The binder covers a largely helical surface where leucines and valines lie among charged side chains. It belongs to a Pseudonocardiaceae protein containing a signal transduction histidine kinase subgroup 3 dimerisation and phosphoacceptor domain.

Target sequence: MNGRPGPLLRRVGGWPTRLRPPSPRTARLRHDLEQAVHDGPALRTSALALELGLLAVTVTDPCLRDRVEAVQDTVREVIDDLRAVGEALYPPVLTGAGVEPALRSVAERRDITLDLRGPTEHLDRRARVRTCLLIADHLRTLAPGSAARVRVAVGRRFARVRITSDEPGQARRRHWAVVRCG

The starting minibinder, 65 residues in two helices joined by a loop: MSREERRERIRELLEFQERAFRAFDEFFRARDWGYGSPGDSPRFRKFVRLALRAFKQAEEILDEL

In silico complex, binder last:
């Protein structure tokens, strides 16, 4: 409980909160896990949905066929959830297109207005990933219809990230983080 | 492919998926993922239960065919 801001600072949302980026090890684990989800369970759940559909064609009892198709629909929901989990672990756009396109994709899926500024493409690869994951994780805590203003300043040894968040019906909040780079 | 061959393929997929999703559940529960991460959300914790439930329903239908 030590170090809590006073009640007045918490009421207005003017007290900046420090965010901790995922460690380099955690970032690697999230990437490896996203690949494992994509290459294993996601592919096999898709195959399952296909095989259930093909099975349904062979079922002559309409009631039983409807039940097979209902289970197929539930399996398709699992496919959607696997994709969402994978994207949350490690945005696939990050690998191919970089930090800004990856964060824009996260914001669009969550109905968040994102104003991102700063030279994120100047970060080394490890810091780029950690910075992206840090910001994406924060965006996932925001309600739909929110706005996020993100500013990244890149120094020699550290990148500084500032986030200002405006959620509907909430006071403005500020967060900051430091990511080791170089 | 015969209907019986397709049922056996589906059963094999279900067995594999059940083991994979239980392993995911154990792995995710064992880690502190931190603020805002996927492992910290209620939706993520429900995901494995929903998947295992769907696979069980598929197994039950296979037994009725």
């Amino acid at each position: 409980m030590n170090g809590r801001p006073g009640p007045l600072l918490r009421r207005v949302g003017g007290w900046p909160t420090r965010l901790r980026p995922p460690s380099p090890r955690t970032a690697r684990l999230r990437h490896d896990l996203e690949q494992a989800v994509h290459d294993g369970p996601a592919l096999r759940t898709s195959a399952l949905a296909l095989e259930l559909g093909l099975l349904a064609v062979t079922v002559t009892d309409p009631c039983l066929r409807d039940r097979v198709e209902a289970v197929q629909d539930t399996v398709r929901e699992v496919i959607d959830d696997l994709r969402a989990v994978g994207e949350a672990l490690y945005p696939p756009v990050l690998t191919g297109a970089g930090v800004e396109p990856a964060l824009r994709s996260v914001a669009e899926r969550r109905d968040i207005t994102l104003d991102l500024r700063g030279p994120t493409e100047h970060l080394d690869r490890r810091a780029r990933v950690r910075t992206c994951l840090l910001i994406a994780d924060h965006l996932r805590t925001l309600a739909p219809g929110s706005a996020a203003r993100v500013r990244v300043a890149v120094g020699r040894r550290f990148a500084r990230v500032r986030i200002t968040s405006d959620e509907p019906g909430q006071a403005r909040r500020r967060h900051w983080a430091v990511v080791r780079c170089g | 492919m015969s209907r019986e061959e397709r049922r056996e393929r589906i059963r094999e997929l279900l067995e594999f998926q059940e083991r994979a999703f239980r392993a995911f559940d154990e792995f995710f529960r064992a880690r502190d993922w931190g603020y805002g991460s996927p492992g910290d959300s209620p939706r993520f914790r429900k995901f494995v239960r929903l998947a295992l439930r769907a696979f069980k329903q598929a197994e039950e239908i296979l037994d009725e065919l």

All structures and shifts in binding here come from computation, not experiment.

## Trial 1

What does p.Phe16Glu do in the starting binder's first helix?

Prediction: The modelled interaction gets stronger. Phenylalanine rests against target Arg44; glutamate keeps that contact and adds a salt bridge, the likely source of the gain. This design becomes the current lead.

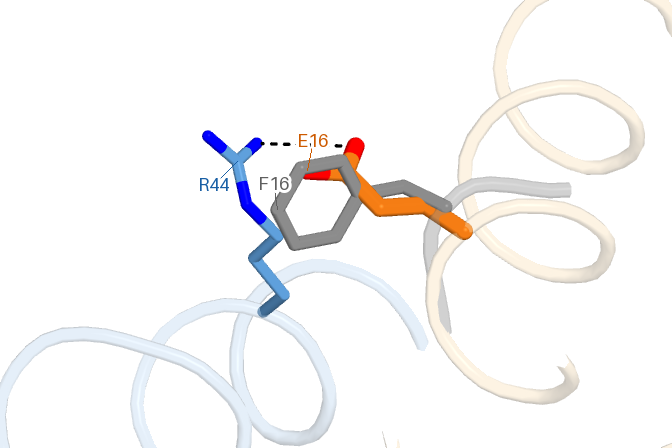
The p.Phe16Glu swap, old side chain gray and new orange, beside target Arg44 in blue. Throughout, dashed lines are the polar contacts of just the one model drawn; the text goes by what most predictions agree on, which may be fewer bonds.

## Trial 2

How does the current lead respond to p.Phe28Met + p.Phe47Leu?

Prediction: It becomes a better predicted binder. In the first helix, Met28 largely gives up phenylalanine's contacts with target Leu33 and Leu89. In the second, Leu47 keeps target Asp81, Leu82 and Val85 and adds Val78, while binder Lys46 gains salt bridges to target Glu77 and Asp81. Either swap could be responsible, and both are carried forward.

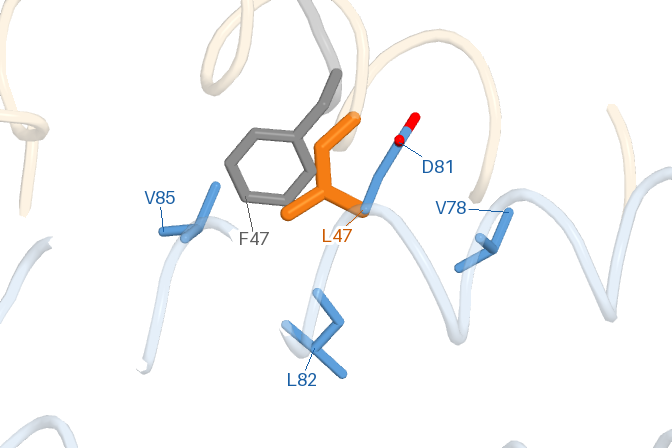
The p.Phe47Leu swap among target Val78, Asp81, Leu82 and Val85.

## Trial 3

What follows from p.Ile10Val + p.Tyr35Leu?

Prediction: The pair is strongly disfavored by the calculation. In the first helix, the shorter Val10 retains target Glu51 but loses Leu52 and Leu55. In the loop, Leu35 loses tyrosine's contact with target Thr141. Either loss may matter.

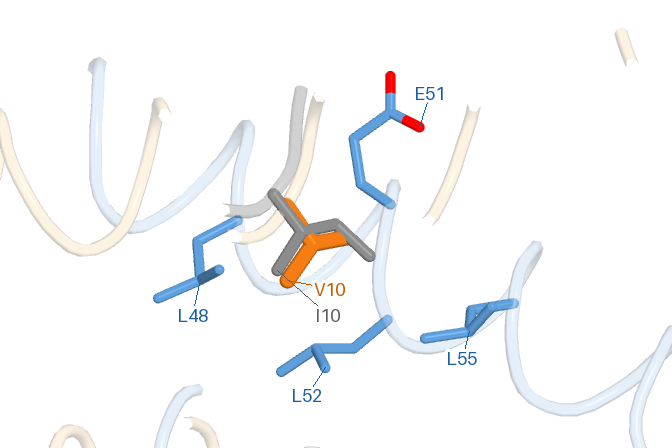
The p.Ile10Val swap near target Leu48, Glu51, Leu52 and Leu55.

## Trial 4

How does p.Gln17Ala + p.Arg31Tyr fare?

Prediction: The result is a poorer predicted binder. Binder Gln17 hydrogen-bonds to target Arg44, Thr45 and the Pro41 backbone, which alanine's methyl group cannot do. Loop residue Tyr31 meets target Leu29 more fully than arginine does, apparently without compensating.

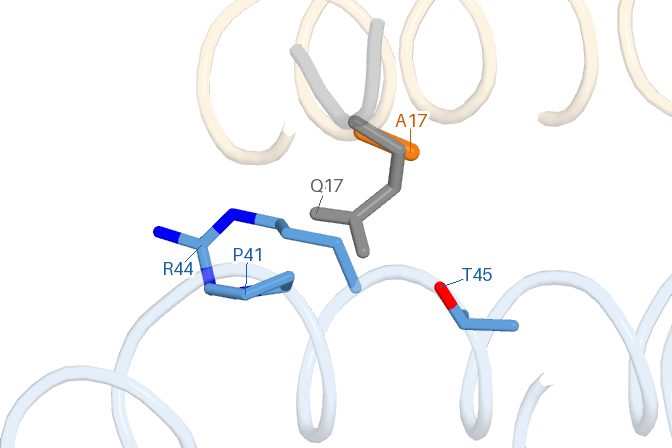
The p.Gln17Ala swap facing target Pro41, Arg44 and Thr45.

## Trial 5

What happens with p.Arg31Tyr + p.Leu65Phe?

Prediction: The modelled interaction gets weaker. Binder Tyr31 lies against target Leu29 and hydrogen-bonds to Thr26. At the binder's end, Phe65 keeps target Leu55 and Leu64 and adds Val59 and Val68. These added contacts do not explain the decline.

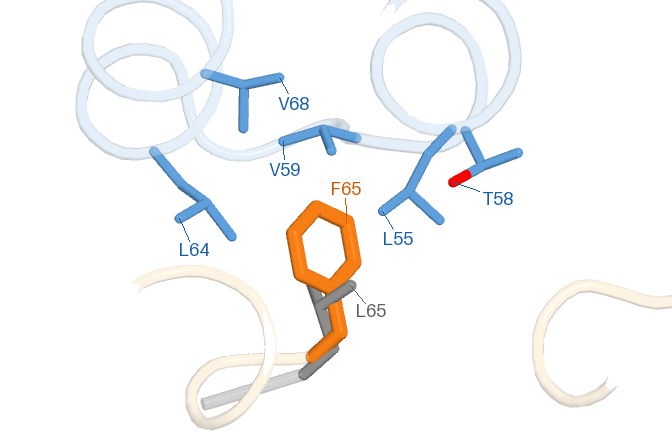
The p.Leu65Phe swap beside target Leu55, Val59, Leu64 and Val68.

## Trial 6

And with p.Ala58Val + p.Leu65Phe?

Prediction: This is a much poorer predicted binder. Second-helix Val58 closes on target Val71, while binder Phe65 trades target Leu64 for Val59 and Val68. Binder Ile10, Leu47 and Leu50 each lose some packing, suggesting that extra bulk here disturbs the fit elsewhere.

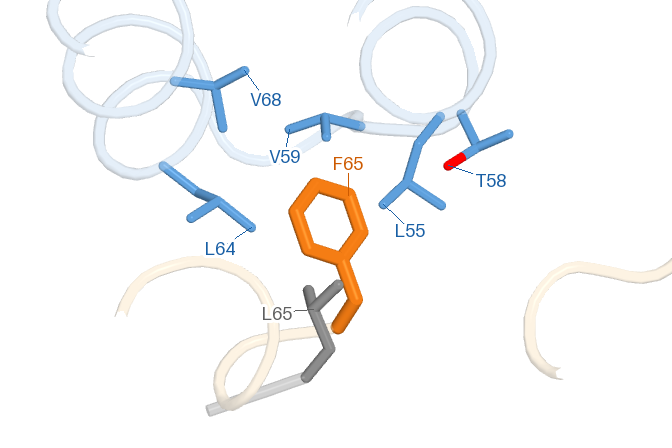
The p.Leu65Phe swap with target Leu55, Thr58, Val59, Leu64 and Val68.

## Trial 7

What is the effect of p.Glu16Met + p.Ala51Leu?

Prediction: The modelled interaction gets far weaker. Binder Met16 touches target Arg44 but has no charge for a salt bridge. In the second helix, Leu51 reaches only target Val78, as alanine does. Lost charge pairing and crowding are both plausible causes.

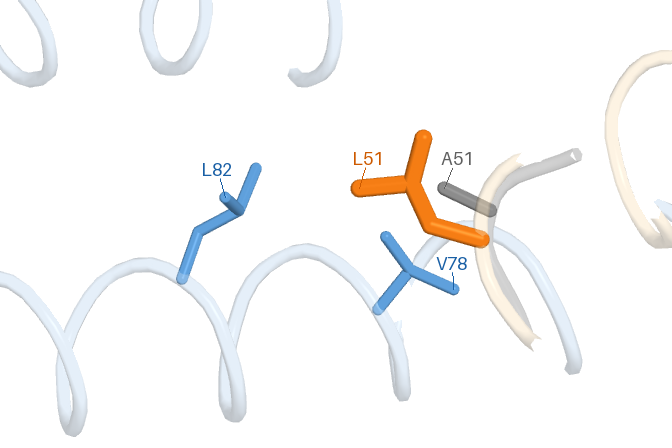
The p.Ala51Leu swap next to target Val78 and Leu82.

## Trial 8

How does p.Leu13Val + p.Gln57Lys compare with the current lead?

Prediction: It is heavily disfavored by the calculation. First-helix Val13 keeps target Leu48 but loses Ala47, while second-helix Lys57, like glutamine, only grazes target Val71. Valine's shorter reach and lower helix propensity may contribute, though neither swap is tested alone.

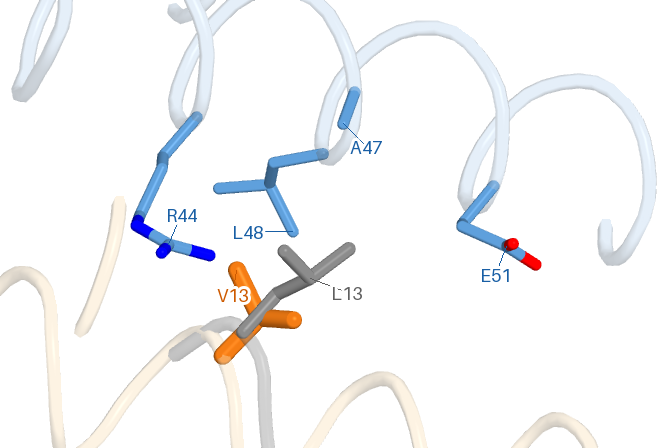
The p.Leu13Val swap near target Arg44, Ala47, Leu48 and Glu51.

## Trial 9

What comes of p.Arg31Tyr + p.Tyr35Leu, both in the binder's loop?

Prediction: A far poorer predicted binder results. Tyr31 finds no stable partner, and Leu35 loses target Thr141, merely brushing Asp137. Both trials containing Leu35 fall sharply, which suggests that Tyr35 matters without isolating it.

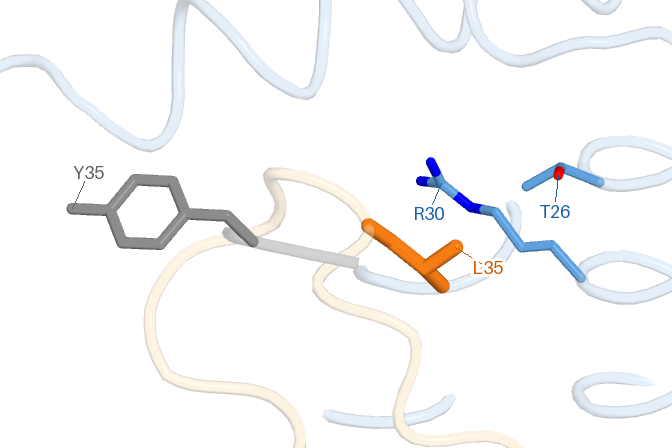
The p.Tyr35Leu swap near target Thr26 and Arg30, with the old binder laid onto the new pose.

## Trial 10

What does p.Arg3Val change near the binder's beginning?

Prediction: The modelled interaction stays about the same. Arginine skims target Leu55, Thr58 and Val59, whereas valine settles against Thr58. This peripheral position seems to contribute little, and the swap is not kept.

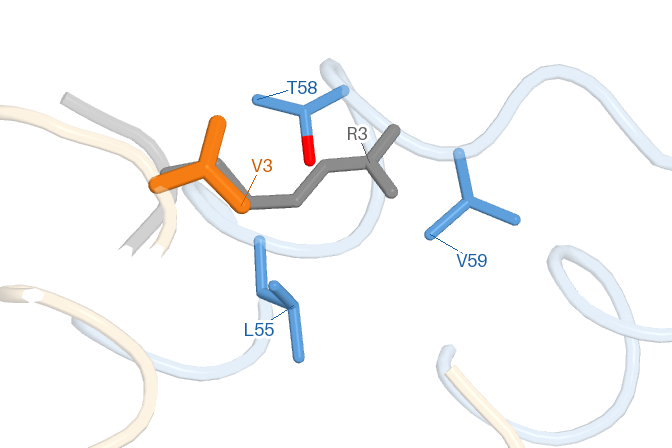
The p.Arg3Val swap beside target Leu55, Thr58 and Val59.

## Trial 11

Where does p.Gln17Ala + p.Leu50Ile leave the design?

Prediction: It is disfavored by the calculation. Binder Ala17 again forfeits glutamine's hydrogen bonds. In the second helix, Leu50 lies across target Thr74, Glu77 and Val78, a patch that the differently branched isoleucine hardly reaches. Both losses could contribute.

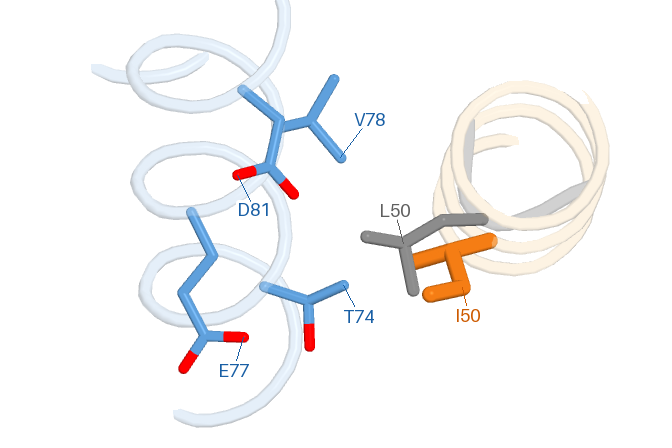
The p.Leu50Ile swap facing target Thr74, Glu77, Val78 and Asp81.

## Trial 12

What about the aromatic pair p.Gln17Tyr + p.Ala58Phe?

Prediction: The modelled interaction weakens. Binder Tyr17 keeps a hydrogen bond to target Thr45 and reaches Val78 and Leu82, but loses the bonds to Pro41 and Arg44. Binder Phe58 meets target Leu48, Leu52 and Leu55. The pose shifts and binder Arg6 and Arg9 lose packing, so the rings may gain their contacts at the expense of others.

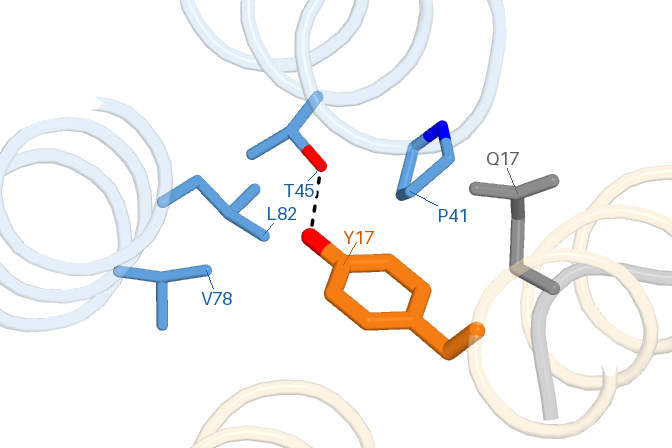
The p.Gln17Tyr swap among target Pro41, Thr45, Val78 and Leu82, with the old binder laid onto the new pose.

## Trial 13

How does the second helix take p.Ala54Asn?

Prediction: The design is a much poorer predicted binder. Asparagine keeps alanine's contact with target Thr74 and adds a hydrogen bond to the Val71 backbone, while binder Lys46 loses its bridge to target Asp81. The contacts hardly explain so large a drop; burying a polar amide may be costly.

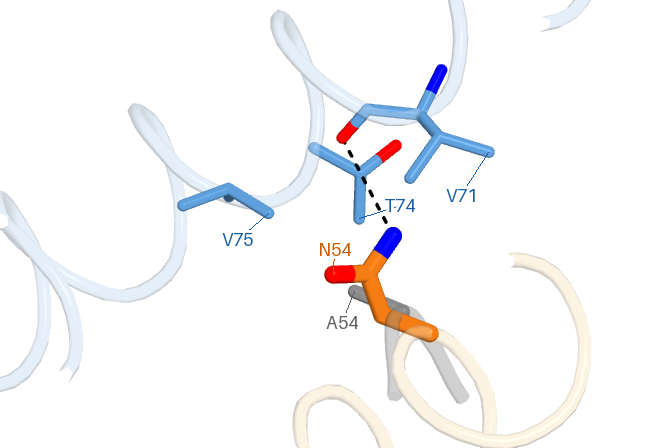
The p.Ala54Asn swap beside target Val71, Thr74 and Val75.

## Trial 14

What does p.Phe24Ser do in the first helix?

Prediction: The calculation strongly disfavors it. Phenylalanine covers target Leu33 and Val37, whereas small, polar serine makes no lasting contact. As a lone swap, it points to the value of covering this hydrophobic patch.

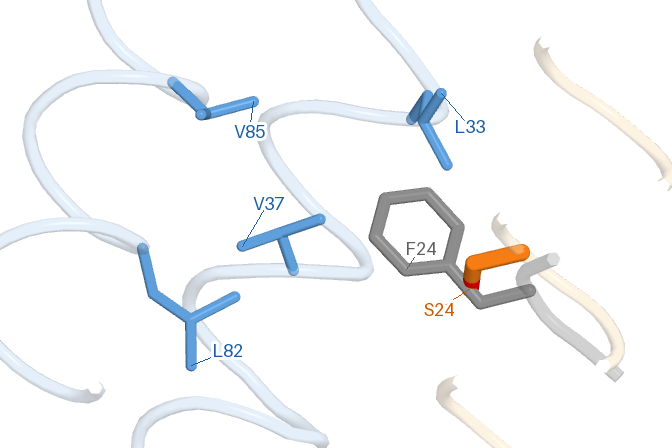
The p.Phe24Ser swap near target Leu33, Val37, Leu82 and Val85.

## Trial 15

What results from p.Glu16Asp + p.Leu47Val?

Prediction: The modelled interaction gets weaker. Binder Asp16 keeps the negative charge but loses the salt bridge to target Arg44. Binder Val47 retains target Asp81 and Leu82 but loses Val78 and Val85. Both side chains appear too short.

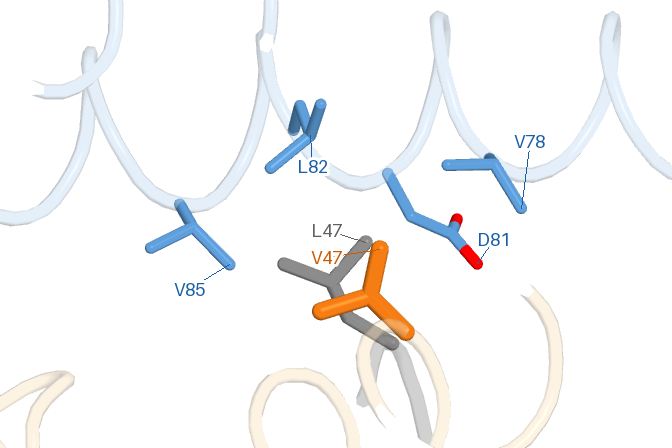
The p.Leu47Val swap among target Val78, Asp81, Leu82 and Val85.

## Trial 16

How does p.Leu14Lys + p.Phe21His play out in the first helix?

Prediction: It gives a far poorer predicted binder. In the current lead, Leu14 contacts target Leu48, and Phe21 contacts target Val78 and Leu82. The variant cannot be placed reliably, so its contacts are unknown; charged or polar groups probably suit these hydrophobic sites badly.

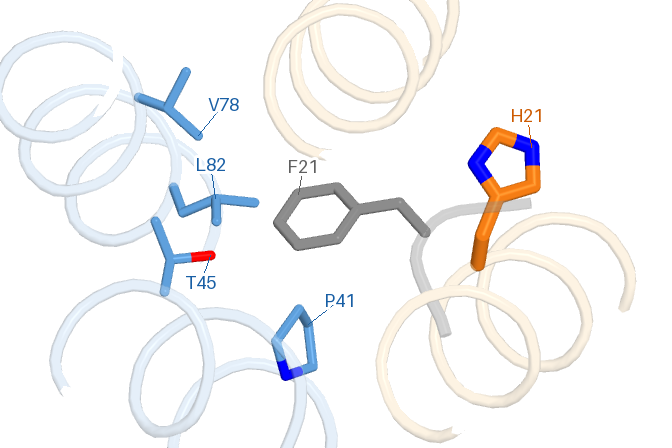
The p.Phe21His swap with target Pro41, Thr45, Val78 and Leu82.

## Which design comes out best?

The trial 2 design, carrying p.Phe16Glu + p.Phe28Met + p.Phe47Leu, is a far better predicted binder than the start, with a confidently modelled interface.

Final sequence: MSREERRERIRELLEEQERAFRAFDEFMRARDWGYGSPGDSPRFRKLVRLALRAFKQAEEILDEL

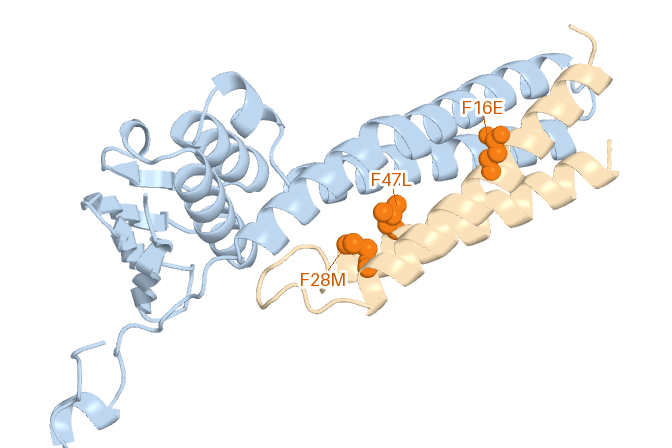
The final complex, target pale blue and binder pale orange, with side chains that differ from the start as orange spheres.

## What does this target want from a binder?

The predictions favor hydrophobic coverage supported by well-placed polar groups. Single swaps give the clearest evidence: glutamate at binder position 16 to pair with target Arg44, phenylalanine at 24 over target Leu33 and Val37, and small alanine at 54 against target Thr74.

Paired swaps suggest keeping the binder's Gln17 for hydrogen bonding, Tyr35 in the loop, and nonpolar Ile10, Leu13, Leu14, Phe21, Leu47 and Leu50 along the helices. In the final model, binder Arg6 and Arg9 also form salt bridges with target Glu51, binder Lys46 with target Glu77 and Asp81, and binder Glu64 with target Arg67.

The calculations generally disfavor trimming the final design's interface side chains, putting polar groups on hydrophobic patches, and combinations that add bulk at binder positions 51, 58 or 65. Extra contacts alone do not make a better predicted binder.